Side-chain edits at a nanobody interface with a putative divalent-cation tolerance protein

The target was a putative divalent-cation tolerance protein from Dinoroseobacter.

Target sequence: MTEALAPETPLHLSVTCPDVETAKLLGRRALSARLVACANVLPGVSSLYWWQGTLCEDAEVLLSFKTLERHRTALAALIAQGHPYELPAITWIPVAMSDDLVAWITAETEG

Starting nanobody (VHH), numbered sequentially along the chain: QVQLVESGGGLVQPGRSLRLSCAASGYSISNSYVAWYRQAPGKQRELVASIRSSGTTFYADSVKGRFTISRDNGKNTVYLQMNSLKPEDTAVYYCNVGRRSYWGQGTQVTVSS

Predicted starting complex, target first:
């Protein structure tokens, strides 16, 4: 079943980055644009993937945001345009949150 | 088999320029993703610059305005022009292709008086 998410639906949106400084740079840009309420930077990710028939392993950094569905398209575009990778792995999931946390996210992304 | 060979490193004084080259065999760099990373002793490897297949570039804040990534389609070679070099730029510089899959052996850049 594929239904459109309501604009106020809280989301986690994530992307892997090559290092902490890149993750922080993109995080600051998203926060400054008021597209997210929070950016979390998690180093120590081991990424395994196929490229040109070779199984590869790489160290990466996970950048995660808290936002709302109404900001998702703009946020994904901002991250994709500024990301150093050819095809950054931008994903998102809807999440349940307390009313107070949703209110905070809503207030920080009004602008 | 993909092989990458970096060259152009050396010892230079602050404020000078160097041009690094990354020559590939077994892989077409032209209109492909390529990145430059660097690693100083005791520090983590960091992204310096990248160029997408579209030609779109990215630069780390520490080098933006001083370094330029470019490519020469006829030579299957990617360059890193490094201007206004600082002691902080001292590192081994590596060329990387794919999402982070293939690395060269690196070229040493040392900036000191």
């Amino acid at each position: 079943m594929t239904e459109a998410l309501a604009p106020e639906t809280p989301l986690h949106l994530s992307v892997t980055c090559p290092d902490v400084e890149t993750a922080k740079l993109l995080g600051r840009r998203a926060l400054s644009a008021r597209l997210v309420a929070c950016a979390n930077v998690l180093p120590g990710v081991s990424s395994l993937y196929w490229w040109q028939g070779t199984l590869c392993e790489d160290a990466e950094v996970l950048l995660s945001f808290k936002t709302l569905e109404r900001h998702r398209t703009a946020l994904a575009a901002l991250i994709a345009q500024g990301h150093p990778y050819e095809l950054p792995a931008i994903t998102w999931i809807p999440v349940a949150m307390s009313d107070d946390l949703v209110a905070w996210i809503t207030a920080e992304t009004e602008g | 088999q993909v092989q990458l060979v970096e060259s152009g490193g050396g010892l230079v004084q602050p404020g000078r320029s160097l041009r690094l080259s990354c020559a590939a065999s077994g892989y077409s760099i032209s209109n492909s993703y390529v990145a430059w990373y660097r690693q100083a002793p005791g520090k983590q490897r960091e992204l310096v610059a990248s160029i997408r297949s579209s030609g779109t570039t990215f630069y780390a804040d520490s080098v933006k305005g001083r370094f330029t990534i470019s490519r020469d389609n006829g030579k299957n070679t990617v360059y890193l022009q490094m201007n206004s070099l600082k002691p902080e730029d001292t590192a081994v510089y590596y060329c990387n292709v794919g999402r982070r899959s293939y690395w060269g052996q690196g070229t040493q850049v040392t900036v000191s008086s």

Every structure and outcome described here was predicted by computation, and none was measured.

The first step, R100M in the binder's CDR3, had a negative predicted effect. Arginine had formed a salt bridge with target D58, hydrogen-bonded to the backbone of A59 and rested against Y85, while its own backbone bonded to Y49. Methionine kept only the packing against D58, which suggested that this site called for a polar tip. The starting design remained the current lead.

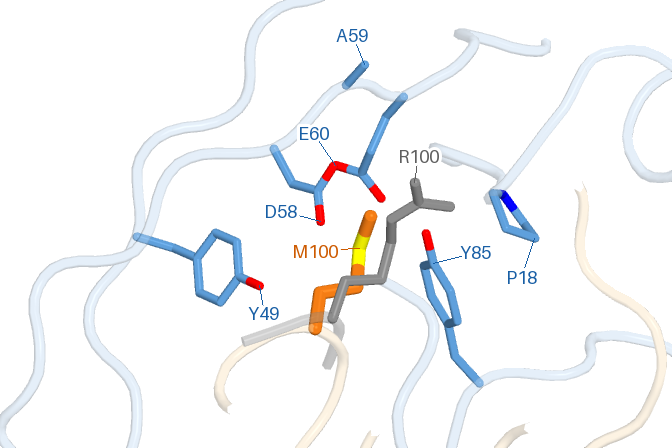
R100M beside target Y49, D58, A59 and Y85, with the old side chain in gray, the new one in orange and target residues in blue. Here and below, any dashes link polar atoms that lie close in one sampled model; the text goes by what most predictions agree on, which may be fewer bonds.

N31D, in CDR1, was predicted to be tolerated, with no real change. Neither residue made steady contact with the target, which probably explained why the added charge mattered little. The edit was not retained.

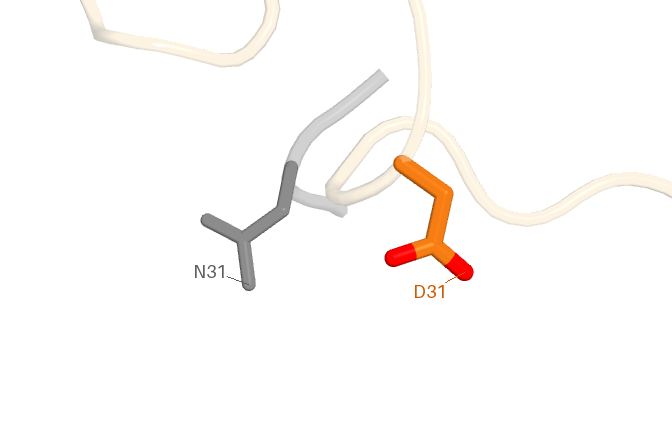
N31D, with no target residue near enough to be drawn.

For Y33D, also in CDR1, the predicted effect was strongly negative. Tyrosine had lain against target Y85 and E86, whereas the variant could not be placed on the target with confidence. Removing the ring while bringing an acid close to E86 was a plausible cause.

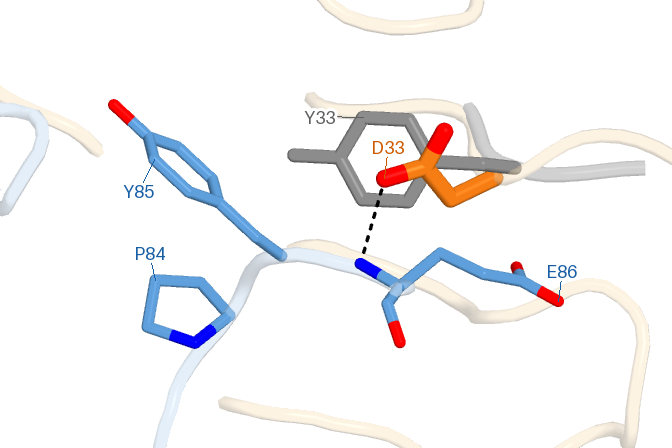
Y33D with target P84, Y85 and E86.

The next step paired Y33S with R52K in CDR2 and was predicted to be advantageous. Serine kept the contacts with target Y85 and E86, hydrogen-bonded to the backbone of P84 and bonded through its own backbone to E86. Lysine, like arginine before it, donated hydrogen bonds to the target backbone at A80, H83 and Y85, around the end of a helix, where exposed carbonyls generally welcome a positive charge.

The binder also shifted: its framework residues Y37 and L47 left target P18 and D19, while its F58 reached target R29 and G82. The smaller side chains may have permitted a better seating, although neither edit could be credited alone. This variant became the current lead.

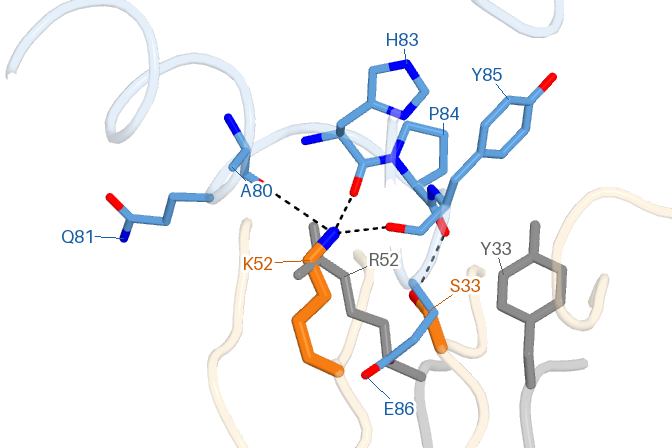
Y33S and R52K with target A80, Q81 and H83 to E86.

R100Q, in CDR3, had a positive predicted effect. In the shifted pose, arginine had lain against target W51 and C56 without its earlier salt bridge. Glutamine fitted against target P18, D58 and Y85 and hydrogen-bonded to Y85 and the A59 backbone. Its amide thus supplied bonds that methionine could not, suggesting that well-placed hydrogen bonding mattered more here than charge. The edit was carried forward.

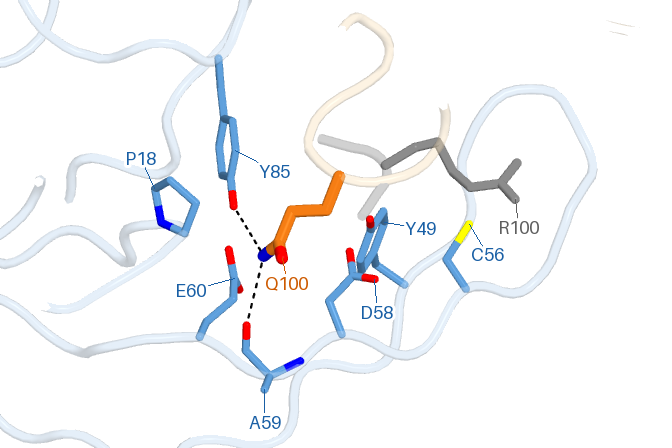
R100Q among target P18, C56, D58, A59 and Y85.

The CDR2 edit F58H was predicted to be damaging. Phenylalanine had covered target L25, R29 and G82; histidine instead bonded to the G82 backbone and leaned on P84. Binder S33 and K52 also each lost a bond to the target backbone, though contacts appeared elsewhere. The smaller, more polar ring was probably a poorer partner for target L25 and the hydrocarbon stem of R29.

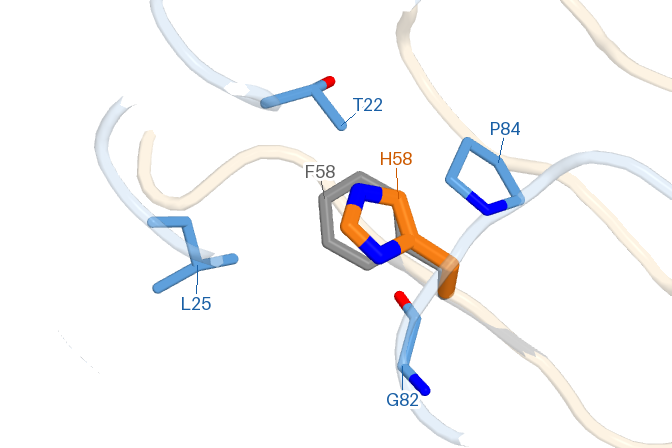
F58H with target T22, L25, G82 and P84, the old binder superposed on the new pose.

Combining S33E in CDR1 with F58Y in CDR2 gave a strongly negative predicted effect. Glutamate lost serine's bond to the target P84 backbone and set its charge beside the like charge of E86. As the pose shifted, tyrosine kept target L25 but exchanged R29 and G82 for P84 and a hydrogen bond to T22. Repulsion from E86 would have agreed with the Y33D result, but the two edits could not be separated.

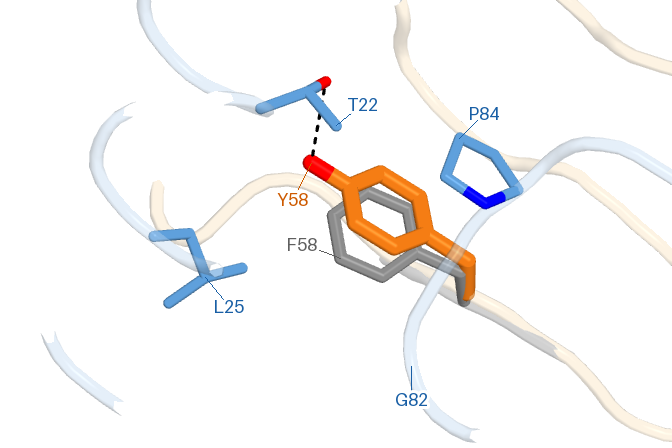
F58Y with target T22, L25, G82 and P84, the old binder superposed on the new pose.

Y59W, in CDR2, was predicted to be severely damaging. Tyrosine had only grazed target R29, and the tryptophan bonded to that residue through its backbone. Elsewhere, binder T57 lost its hydrogen bond to target Q81, and binder Q44 parted from target E21. The bulkier ring may have disturbed its neighbors, but the contacts did not explain so large a decline.

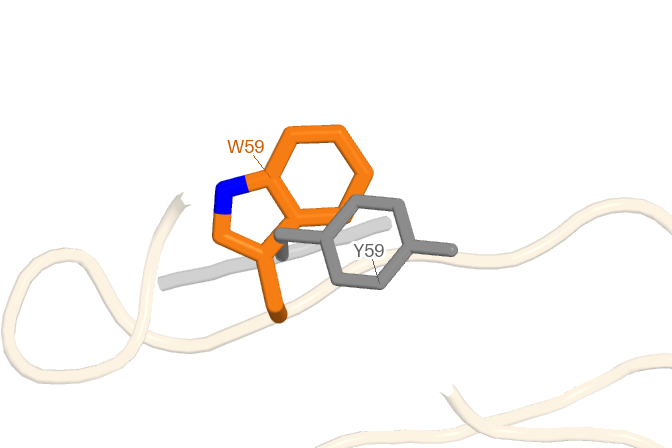
Y59W, with no target residue within drawing range.

S33L in CDR1 and S53N in CDR2 were tried together, and the predicted effect was strongly negative. Both serines had hydrogen-bonded to target E86, and S33 also to the target P84 backbone. No reliable pose emerged for the variant. Larger side chains may have crowded this loop or broken its hydrogen bonds, with either edit possibly responsible.

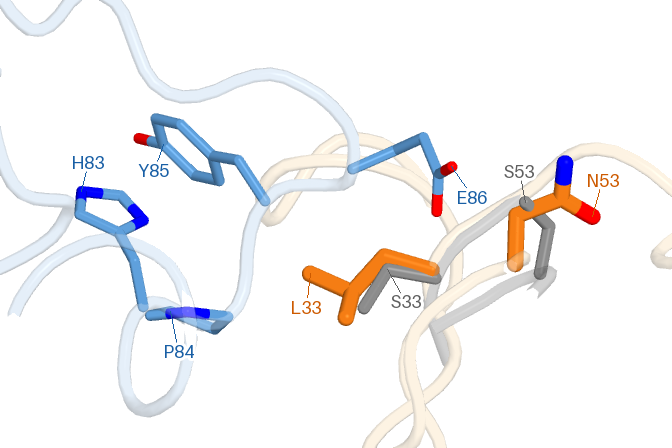
S33L and S53N near target H83 to E86, the variant superposed on the earlier design's pose.

The predicted effect of R99L, in CDR3, was negative. Arginine had formed a salt bridge with target E60, hydrogen-bonded to Y49 and lain along Y49 and Y85. Leucine merely brushed Y49, and the neighboring binder Q100 lost its bond to target A59. A short hydrophobic side chain apparently lacked both the reach and the charge for this site.

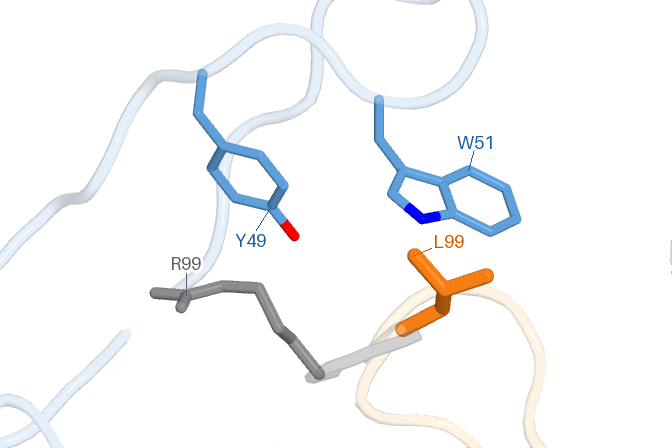
R99L with target Y49 and W51, the old binder superposed on the new pose.

G98A, in CDR3, was predicted to be neutral. Alanine, like glycine, made only glancing contact with target W51, so there seemed to be room for a methyl group but little to gain from it. The current lead kept its glycine.

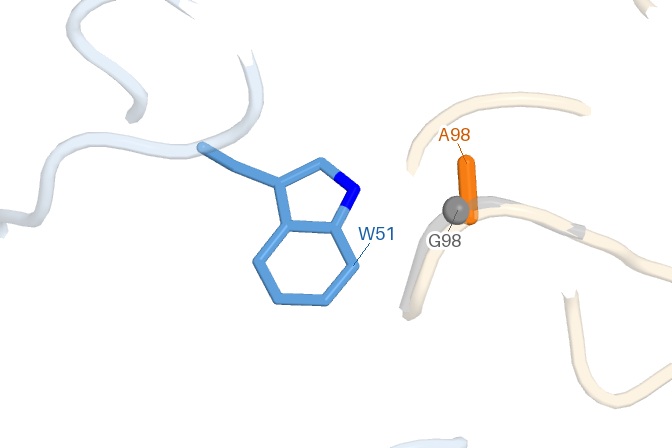
G98A beside target W51.

Farther along CDR3, S101H was predicted to be advantageous. Serine had touched only target W51, whereas histidine nestled against Y49, W51 and C56 and hydrogen-bonded to Y49. Binder Y102 also gained hydrogen bonds to target W51 and Q52, and binder T56 met target Q81. A ring able both to pack and to hydrogen-bond appeared well suited to this aromatic patch of strand, and the edit joined the current lead.

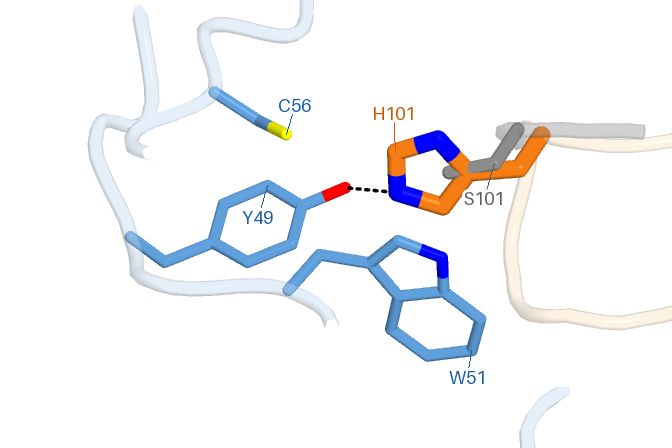
S101H with target Y49, W51 and C56.

S33K, in CDR1, had a strongly negative predicted effect. Serine had been bonded to target P84 and E86, and with lysine the complex could no longer be modelled confidently. A charge opposite to that of E86 was therefore not enough; the long side chain probably did not fit where serine sat.

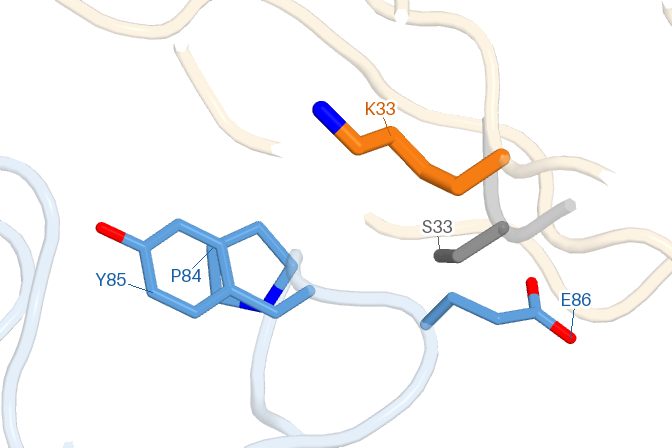
S33K with target P84, Y85 and E86.

The CDR1 edit Y27Q was predicted to be tolerated, leaving the design about level with the current lead. Tyrosine's packing against target W51 gave way to a faint contact with Q52, and binder Y102 lost its hydrogen bond to W51. Position 27 seemed peripheral, perhaps because CDR3 still covered that tryptophan. Tyrosine was kept.

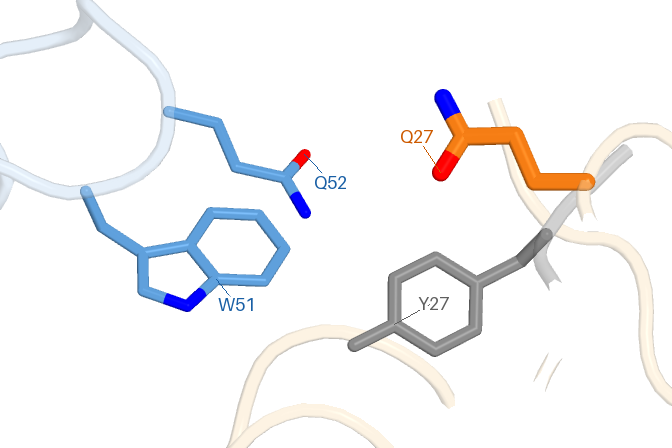
Y27Q with target W51 and Q52.

A step joining T57L and F58H in CDR2 was predicted to be highly damaging. The threonine backbone had bonded to target Q81, while leucine made no lasting contact. Histidine again left target L25 and R29 for P84 and a bond to the G82 backbone. The decline exceeded that of F58H alone, suggesting an added cost from T57L, although the current lead had changed in between.

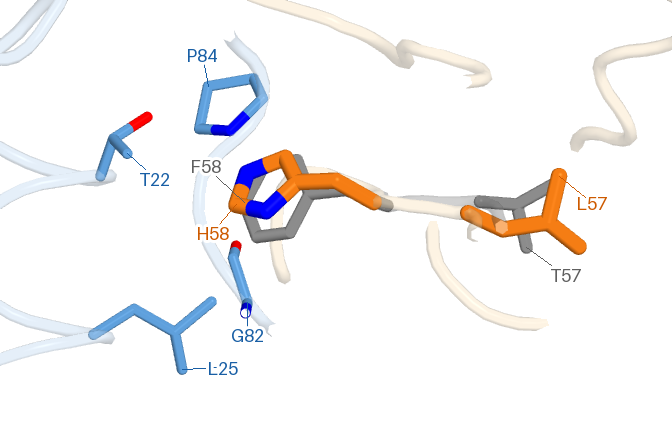
T57L and F58H with target T22, L25, G82 and P84, the old binder superposed on the new pose.

For K52G in CDR2 with R99V in CDR3, the predicted effect was severely negative. Lysine had held the target backbone at A80, H83 and Y85, and arginine had paired with target E60 while lying against Y49, W51 and Y85. The variant found no dependable pose, presumably because two anchors were removed at once, though the share of each was unknown.

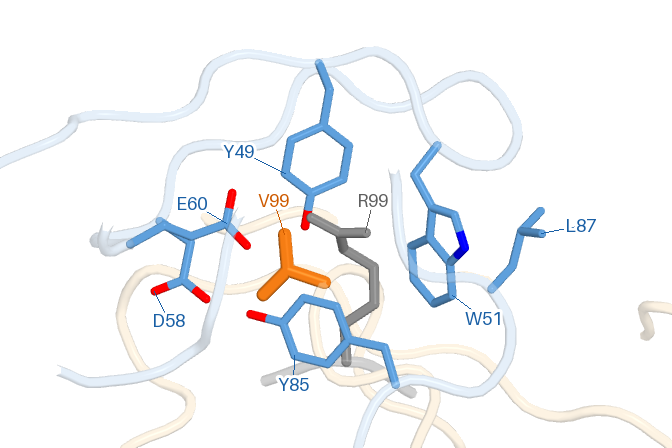
R99V with target Y49, W51, E60 and Y85.

G98N, in CDR3, was predicted to be very damaging. Where glycine had scarcely reached target W51, asparagine pressed against it and formed a hydrogen bond. However, binder H101 left W51 and engaged target D58, and binder Q100 lost its bond to target Y85. Since alanine had been tolerated, the larger side chain may have won its own contact by displacing more useful ones.

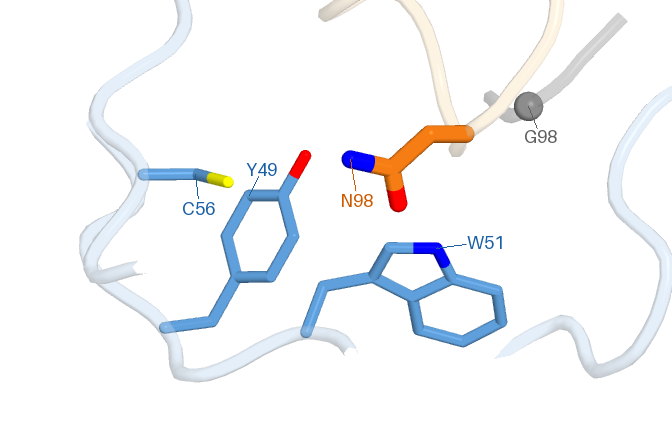
G98N with target Y49, W51 and C56.

R99Y, in the same loop, had a strongly negative predicted effect. Tyrosine preserved the packing against target Y49, W51 and Y85 but could not form the salt bridge with E60, and binder T57 and Q100 lost hydrogen bonds to target Q81 and Y85, respectively. Taken with R99L, this suggested that packing could not replace arginine's charge.

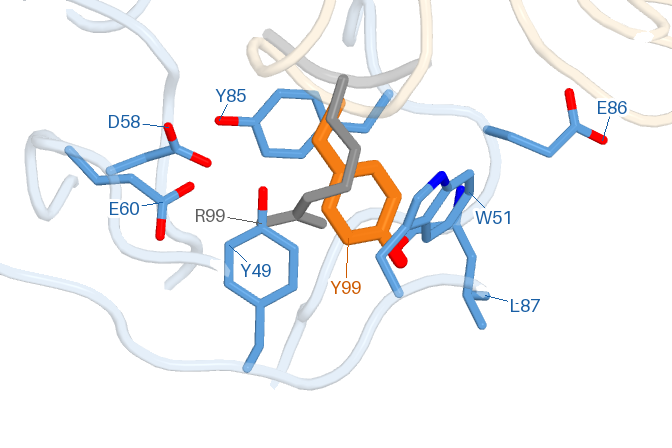
R99Y with target Y49, W51, E60 and Y85.

F58L, in CDR2, was predicted to be damaging. Leucine kept the contact with target G82 but no longer reached L25 or R29, and binder T56 and T57 released target Q81. Hydrophobicity alone seemed insufficient without the span of the phenyl ring, and the edit was not kept.

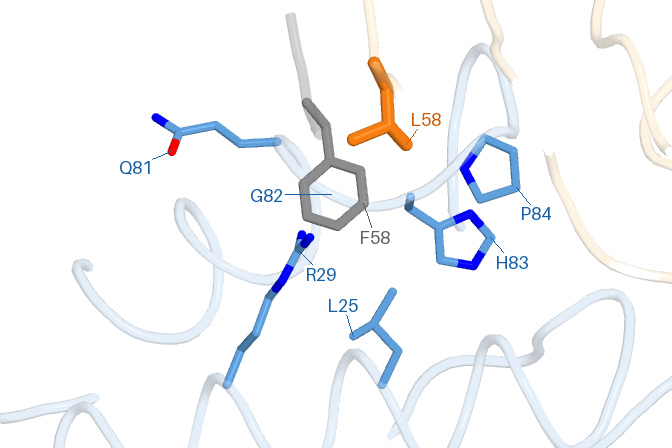
F58L with target L25, R29, Q81 and G82.

The best design overall carried Y33S, R52K, R100Q and S101H. It was predicted to be far better than the starting nanobody, and its interface was modelled with confidence.

Final sequence: QVQLVESGGGLVQPGRSLRLSCAASGYSISNSSVAWYRQAPGKQRELVASIKSSGTTFYADSVKGRFTISRDNGKNTVYLQMNSLKPEDTAVYYCNVGRQHYWGQGTQVTVSS

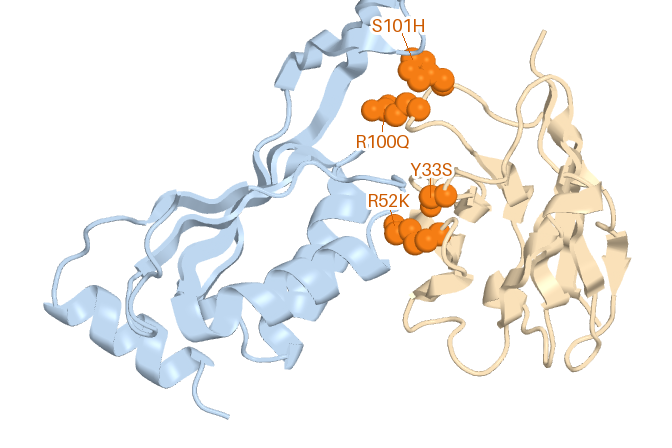
The whole final complex, with the target in pale blue, the binder in pale orange and side chains that differ from the start as orange spheres.

The predictions favored a binder that held two regions of this target. Along target A80 to E86, they favored a small serine at binder position 33 together with lysine at 52, both bonding to exposed backbone, supported by binder S53 at target E86 and the binder T57 backbone at target Q81. Phenylalanine was the preferred residue at binder position 58, spanning target L25, R29 and G82. On the target's strands, the predictions favored arginine at binder position 99 to pair with E60, a hydrogen-bonding glutamine at 100 for A59 and nearby Y85, and histidine at 101, beside binder Y102, for the patch around target Y49 and W51.

The predictions disfavored charged residues of either sign at binder position 33, smaller or more polar replacements at 58, tryptophan at 59, asparagine at 98, uncharged residues at 99 and methionine at 100, while the edits at 27 and 31 made little difference. A new hydrogen bond was not in itself a predicted gain, particularly where established contacts nearby were lost.